# Nanobody edits against an alphaproteobacterial NIPSNAP protein

A tyrosine on a helix was the landmark of this site on a NIPSNAP protein from Alphaproteobacteria, a surface that took in both helices and strands.

Target sequence: MPQIIEILLYKLTPGTGGAFFETMQSISVPLHKQNGIDVVWHGQSMHDPDGYGLIRAFADMPALEAAQSALYASEAWRAGPREAIVSRIVTATRIVIPMNADAVNGLRKQGYYAHSAGS

Starting nanobody: DVQLVESGGGLVQPGGSLRLSCAASGRTLFDLIMGWFRQAPGKEREFIGAINVGSDTTYYALSEKGRFTISRDNSKNTLYLQMNSLRPEDTAVYYCAAGLTFSYEAESYAYWGQGTLVTVSS

In silico complex, binder last:
């Protein structure tokens, strides 16, 4: 049962928000799931296509640290999406807050958002 | 796109002190984890400590037992490792690394410096 969420806010290299979303959706998020990491929500900011949000859920802080460490050390991450993700992040800010399972499920129902898909 | 350059290594007597520096440049430096590892000849890379650049939260390996202090200077984009009460077993190449999240595992870090040699003579 998740007890915490991590909320990440990225500022991306200008013009790369759509490509970043595609990498997240097609490669990084599936890899998170394969490593047992619950990606509750991700997407471009509605007000800024190069602003990006990522919400991940964990049981507690030790679980967060262990799961992220294992993901980022994995060959699949390092040889897969790492360069595409990391090279595009100009700044990152994060908070980690308590969040029960019902609230996490409410966030999950919002679906992902990509700015360039808005036609 | 992140470049890391260590300096400050050298020869020091047992019981002495040394401060290592890691100068960082490039585009992805805010709210990253920066850390120090070391590698003695014939051994695996060993975690020493890390700092979250955004929050200044620090992490240390239990084996150092309070002898080492990590700090940074945001105005110069520089990470420091203050090493006190040095022992011959501290002899190693010391590496600076950067990554997205805290980890004890070297493989989790995406960027690495070339290393600086510290020799503690008995």
């Amino acid at each position: 049962m998740p007890q915490i969420i991590e909320i990440l806010l990225y500022k991306l290299t200008p013009g790369t928000g759509g490509a970043f979303f595609e990498t997240m959706q097609s490669i990084s998020v599936p890899l998170h799931k394969q490593n047992g990491i619950d990606v509750v929500w991700h997407g471009q900011s509605m007000h800024d296509p190069d602003g990006y949000g990522l919400i991940r859920a964990f049981a507690d802080m030790p679980a967060l640290e262990a799961a992220q460490s294992a993901l980022y050390a994995s060959e699949a991450w390092r040889a897969g999406p790492r360069e595409a993700i990391v090279s595009r992040i100009v700044t990152a800010t994060r908070i980690v807050i308590p969040m029960n399972a019902d609230a996490v499920n409410g966030l999950r129902k919002q679906g992902y958002y990509a700015h360039s898909a808005g036609s | 796109d992140v470049q890391l350059v260590e300096s400050g290594g050298g020869l020091v007597q047992p019981g002495g002190s040394l401060r290592l520096s890691c100068a960082a440049s490039g585009r992805t430096l805010f709210d990253l984890i920066m850390g120090w590892f070391r590698q003695a000849p014939g051994k695996e890379r060993e975690f020493i400590g890390a700092i979250n650049v955004g929050s200044d939260t620090t992490y240390y390996a239990l084996s150092e037992k309070g002898r080492f202090t990590i700090s940074r200077d945001n105005s110069k984009n520089t990470l420091y490792l203050q090493m006190n009460s040095l022992r011959p077993e501290d002899t190693a190449v010391y590496y600076c690394a950067a990554g997205l999240t805290f980890s004890y595992e070297a493989e989790s870090y995406a960027y690495w410096g070339q290393g600086t040699l510290v020799t503690v003579s008995s």

Every verdict on binding came from scoring a modelled interface, so structures and outcomes alike were computed, not measured. At the start, the binder's CDR3 lay against that tyrosine, Tyr72, and its helical neighbours, while CDR1 reached the target strand carrying Arg94. Each mutant was made from and compared with the reference, the best design up to that point.

## S108A

S108A, in CDR3, was predicted to strengthen binding greatly and became the reference. Serine and alanine both rested against target Tyr72 and Ala73. Since the partners stayed the same, the likely benefit was removing a hydroxyl from a snug, largely nonpolar spot.

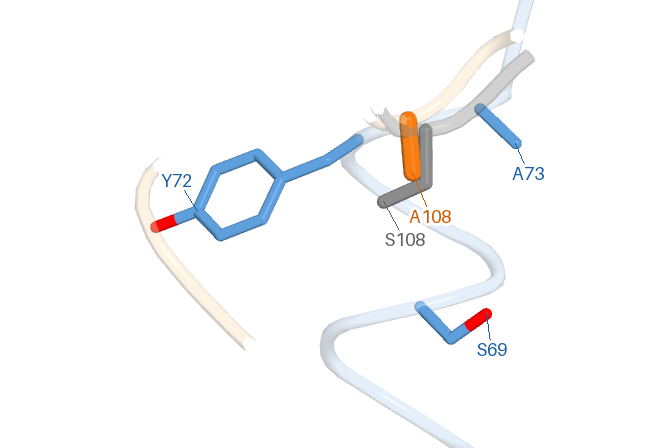
S108A beside target Ser69, Tyr72 and Ala73, with the old side chain gray, the new one orange and target residues blue. These views use one predicted model apiece and draw its polar contacts as dashes; a bond that most other predictions lack is treated as absent in the text.

## T101F

T101F, in CDR3, gave a large predicted loss and was not kept. Threonine had hydrogen-bonded to target Gln68 and leaned on Gln68 and Tyr72, whereas phenylalanine met Tyr72 and Trp77 in a shifted pose. New hydrogen bonds formed to target Ser69, but binder Asp31 lost its salt bridge to target Arg94, and binder Leu100 traded target Tyr72 for Ile89. In this background, the ring apparently fitted only by disturbing other contacts.

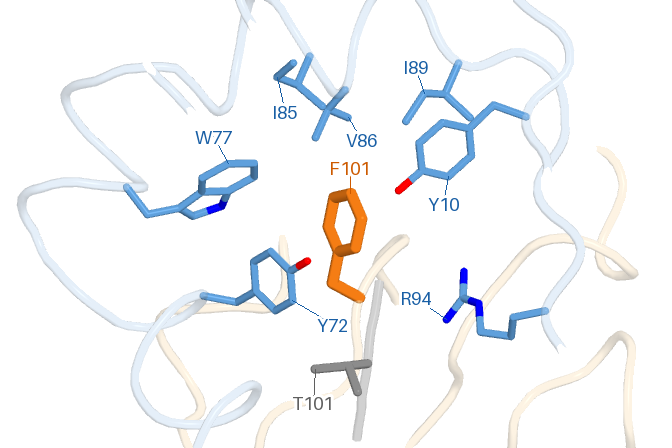
T101F with target residues including Tyr72, Trp77, Ile89 and Arg94.

## F30M

The CDR1 mutant F30M was a poorer predicted binder and was set aside. Phe30 had shared a backbone hydrogen bond with target Ala92, which Met30 only grazed. Methionine has the same backbone groups, so the side chain probably affected how the loop sat.

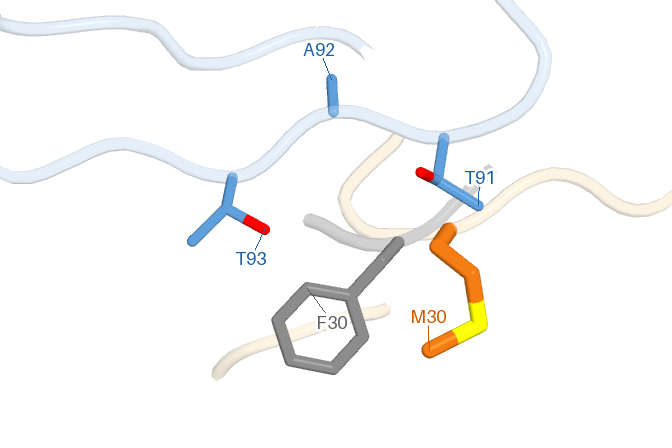
F30M near target Thr91, Ala92 and Thr93.

## D31L

D31L, also in CDR1, was superior by the score and was carried forward. Aspartate had made a salt bridge with target Arg94 and a hydrogen bond to its backbone, while leucine found no lasting partner. Nearby, however, binder Leu29 gained contact with target Thr91 and a backbone hydrogen bond to Ala92, and binder Phe30 reached target Val86. This resettling of CDR1 seemingly outweighed the losses, which included binder Leu100's contacts with target Val86 and Arg94.

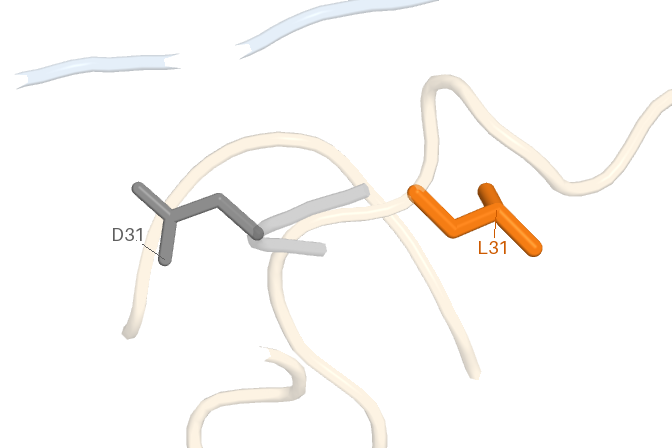
D31L, with the old binder laid onto the new pose and no target residue near enough to draw.

## R27K

R27K, in CDR1, was predicted to weaken binding, so the reference stood. Arginine had hydrogen-bonded to the backbone of target Val86 and Ile89, and lysine kept those partners while adding the Ser87 backbone. Yet binder Phe30 and Tyr111 both came away from target Val86. Keeping the charge was not enough, perhaps because the shorter lysine made its bonds at the expense of nearby packing.

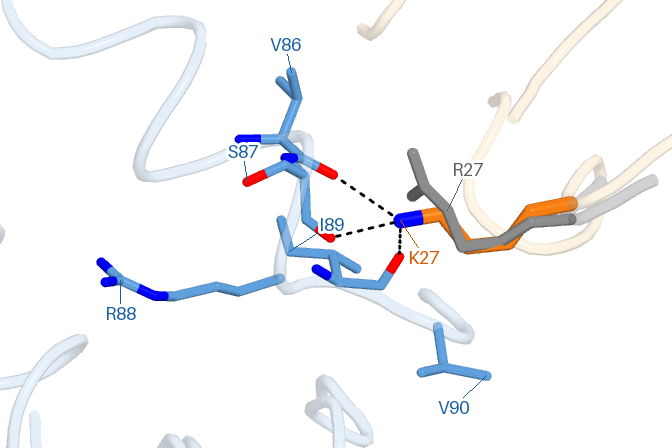
R27K against target Val86, Ser87, Arg88, Ile89 and Val90.

## A108F

A108F was far inferior by the score and was dropped. The CDR3 alanine had fitted against target Tyr72 and Ala73, but the mutant could not be placed reliably. A phenyl ring was probably too bulky so close to the helix.

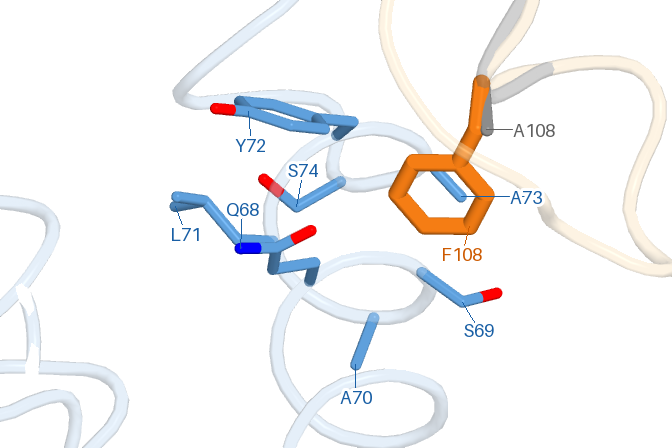
A108F laid onto the earlier design's pose, beside target residues Gln68 through Ser74.

## R27H, S103H and A110L

Together, R27H in CDR1 and S103H and A110L in CDR3 produced a large predicted loss, and none was kept. In the reference, Arg27 had bonded to the target backbone at Val86 and Ile89, Ser103 had hydrogen-bonded to target Ser69, and Ala110 had brushed target Arg82. The mutant's pose was uncertain. Broken hydrogen bonds were a plausible cause, but no single edit could be blamed.

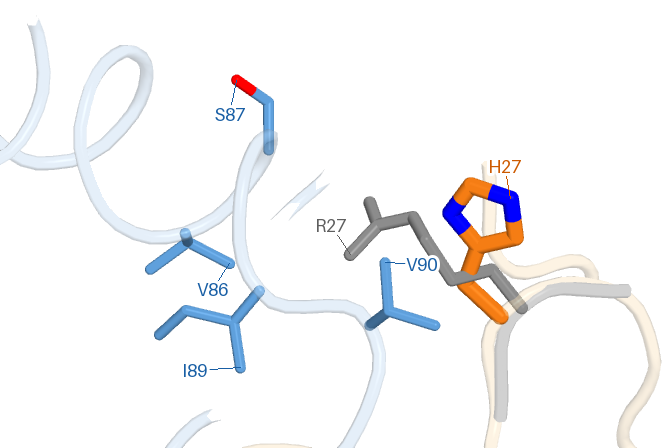
R27H laid onto the earlier design's pose, with target Val86, Ser87, Ile89 and Val90.

## E107D

E107D, in CDR3, left predicted binding about the same and was not adopted. Both acids lay against target Ala73 and Arg78. Aspartate added a salt bridge to Arg78, while binder Glu105 lost touch with target Ala73, and the two effects may have cancelled.

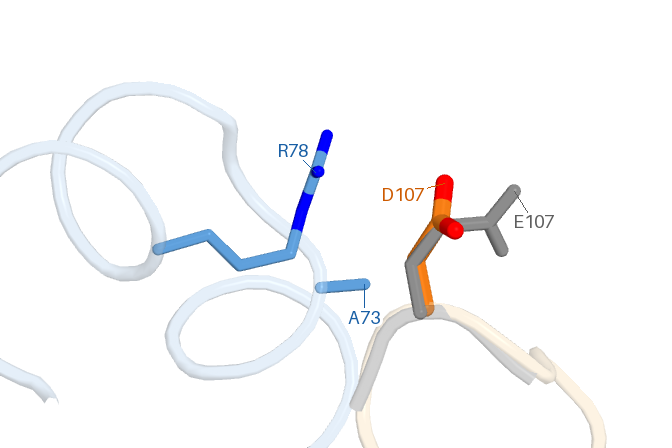
E107D beside target Ala73 and Arg78.

## F30M, D56G and T101F

The combination of F30M, D56G and T101F made a better predicted binder and became the reference. In CDR1, Met30 kept the old ring's contacts with target Ile89 and Thr91 and exchanged Val86 for Val90. In CDR2, neither Asp56 nor Gly56 consistently met the target. In CDR3, Phe101 gave up threonine's hydrogen bond but stayed against target Gln68 and Tyr72 and reached Leu8, a suitable nonpolar partner.

F30M and T101F had each been a predicted loss alone, before D31L was present. That intervening edit, the flexible glycine or their pairing might have made the difference, and this mutant could not separate those explanations.

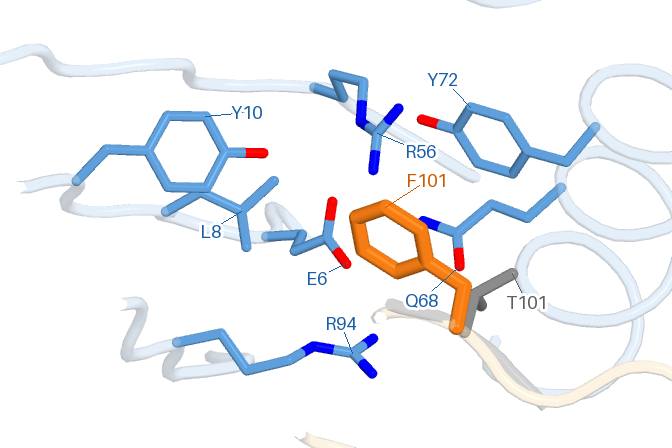
T101F among target residues including Leu8, Gln68 and Tyr72.

## E107W

E107W was predicted to weaken binding sharply and was discarded. The CDR3 glutamate had rested on target Ala73 and Arg78, with its backbone hydrogen-bonded to Arg82. Tryptophan yielded no dependable pose. Its bulk, or the loss of negative charge near these arginines, may have been responsible.

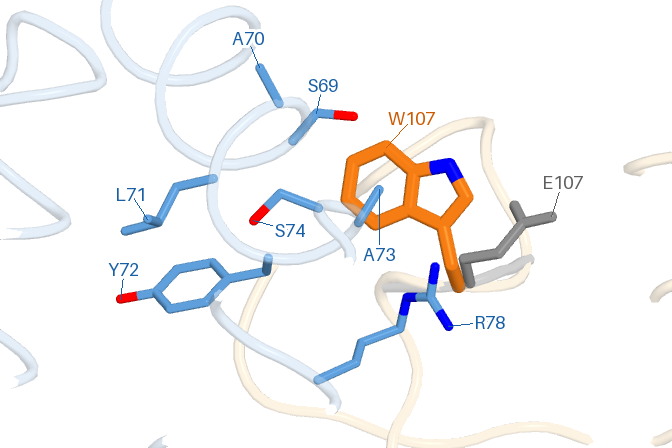
E107W laid onto the earlier design's pose, near target residues including Tyr72, Ala73 and Arg78.

## F101Y

By the score, F101Y was inferior, and phenylalanine stayed. Of the CDR3 ring's target partners, Leu8, Gln68 and Tyr72, tyrosine retained only Tyr72. The added hydroxyl presumably kept the ring from settling toward the nonpolar leucine.

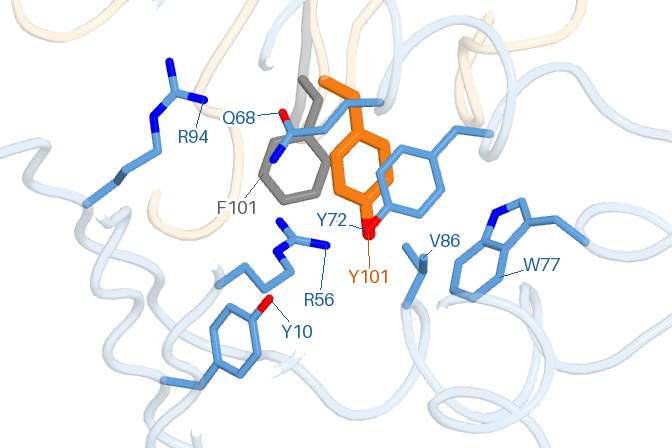
F101Y with target residues including Tyr10, Gln68, Tyr72 and Trp77.

## L29W

A large predicted loss followed L29W, in CDR1, and the reference was unchanged. Leucine had lain against target Thr91 while its backbone paired with Ala92. No trustworthy placement emerged for the mutant, suggesting that the indole was too large for this close approach to the strand.

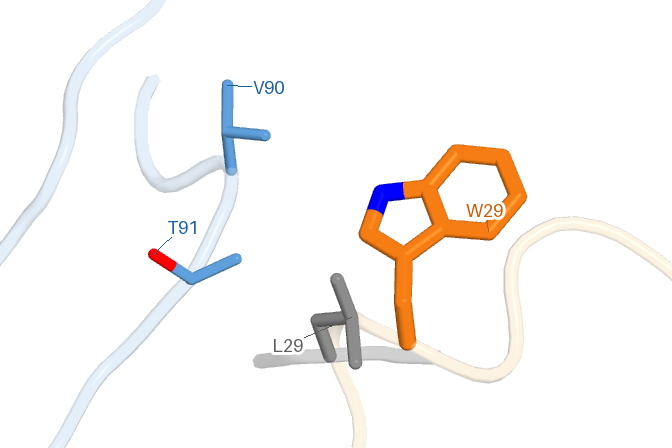
L29W beside target Val90 and Thr91.

## Y104T

Y104T, in CDR3, brought a predicted gain and was carried forward. Tyrosine and threonine both merely skimmed target Ser69, so the contacts did not explain the improvement.

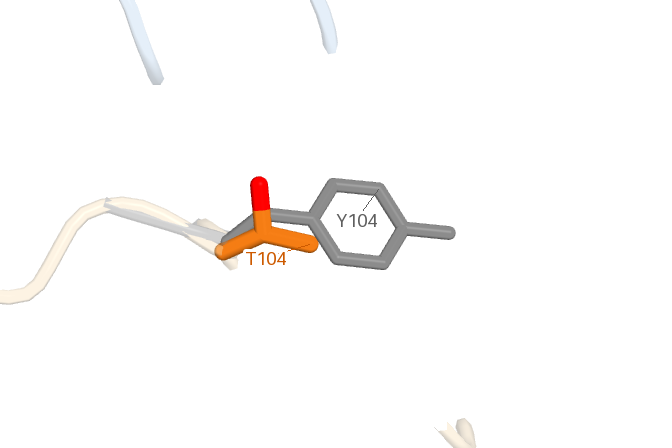
Y104T, with no target residue close enough to draw.

## R27L

The R27L mutant was a much poorer predicted binder and was rejected. The CDR1 arginine had touched target Ser87 and donated hydrogen bonds to the Val86 and Ile89 backbone. A leucine side chain cannot make such bonds, which may be why the complex could no longer be modelled with confidence.

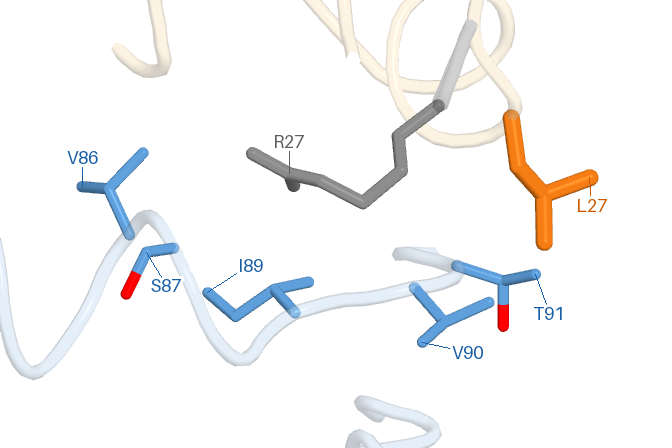
R27L laid onto the earlier design's pose, with target Val86, Ser87, Ile89, Val90 and Thr91.

## F101Q

F101Q was predicted to weaken binding and was not retained. Glutamine preserved the CDR3 contacts with target Gln68 and Tyr72 but lost Leu8. As with tyrosine, a polar tip seemed ill suited to that part of the site.

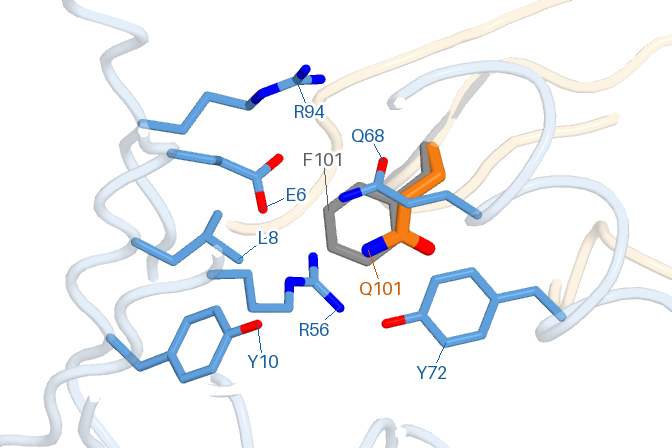
F101Q among target residues including Leu8, Gln68 and Tyr72.

## E107D in the updated background

Repeated on the newer reference, E107D came out about level by the score. Aspartate kept the contacts with target Ala73 and Arg78 and again formed a salt bridge to Arg78, but the backbone hydrogen bond to target Arg82 disappeared. It looked like an even trade, and glutamate remained.

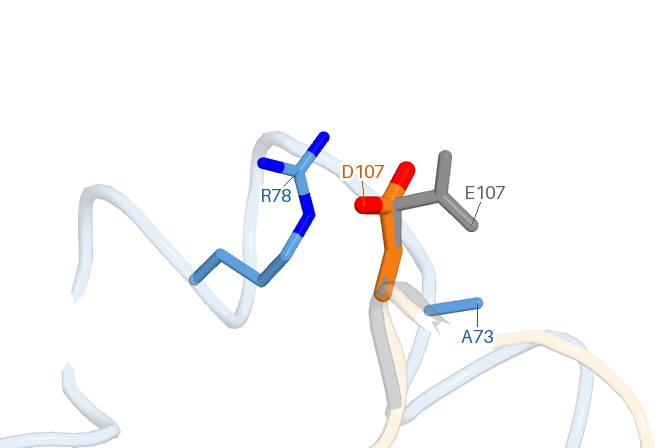
E107D with target Ala73 and Arg78.

## Y59W

Y59W, in CDR2, registered a predicted loss and was left out. Either ring made only glancing contact with target Glu65, so the interface offered no clear reason.

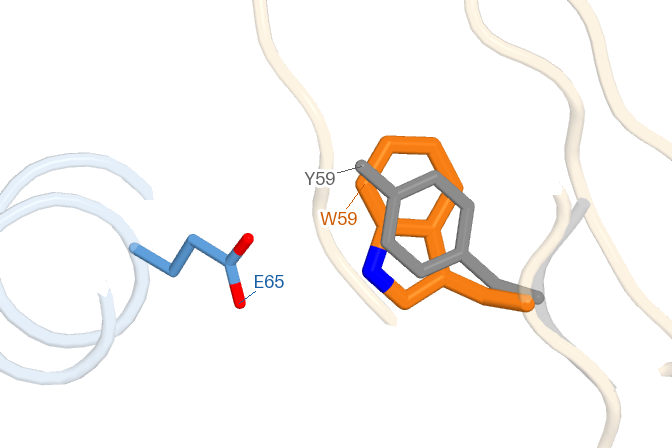
Y59W near target Glu65.

## The final design and what the target wants

The best design carried F30M, D31L, D56G, T101F, Y104T and S108A. It was a far better predicted binder than the start, with a confidently modelled interface.

Final nanobody: DVQLVESGGGLVQPGGSLRLSCAASGRTLMLLIMGWFRQAPGKEREFIGAINVGSGTTYYALSEKGRFTISRDNSKNTLYLQMNSLRPEDTAVYYCAAGLFFSTEAEAYAYWGQGTLVTVSS

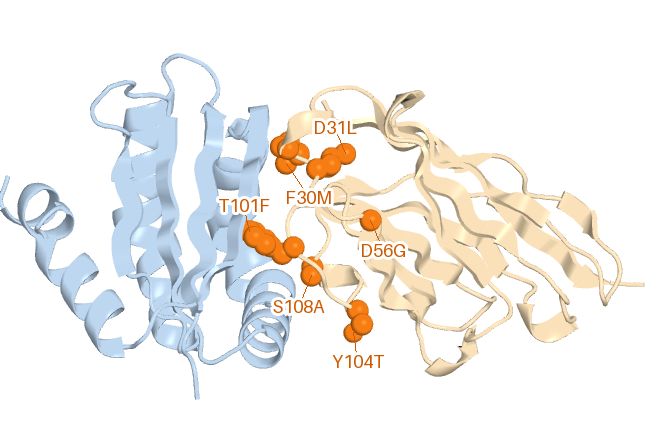
The whole final complex, with the target pale blue, the binder pale orange and side chains that differ from the start as orange spheres.

Around target Tyr72, the predictions favored nonpolar CDR3 side chains sized to their places. Binder position 108 did best with alanine, ahead of polar serine or bulky phenylalanine. Position 101 preferred phenylalanine, reaching target Leu8, over tyrosine or glutamine, although that ring was a predicted loss in an earlier background. Position 107 accepted either acid beside target Arg78, but not tryptophan. Binder Ser103 on target Ser69 and binder Tyr111 on target Val86 also belonged to the interface, though neither was edited alone.

In CDR1, the predictions favored Arg27 for bonding to the target backbone at Val86 and Ile89, and Leu29 for pairing with target Ala92, with binder Met30 and Leu32 packed alongside. Leucine was preferred at binder position 31 even at the price of a salt bridge, and threonine over tyrosine at 104 for no visible reason. The clearest things to avoid were replacing binder Arg27 and putting large aromatic side chains at binder positions 29, 107 or 108.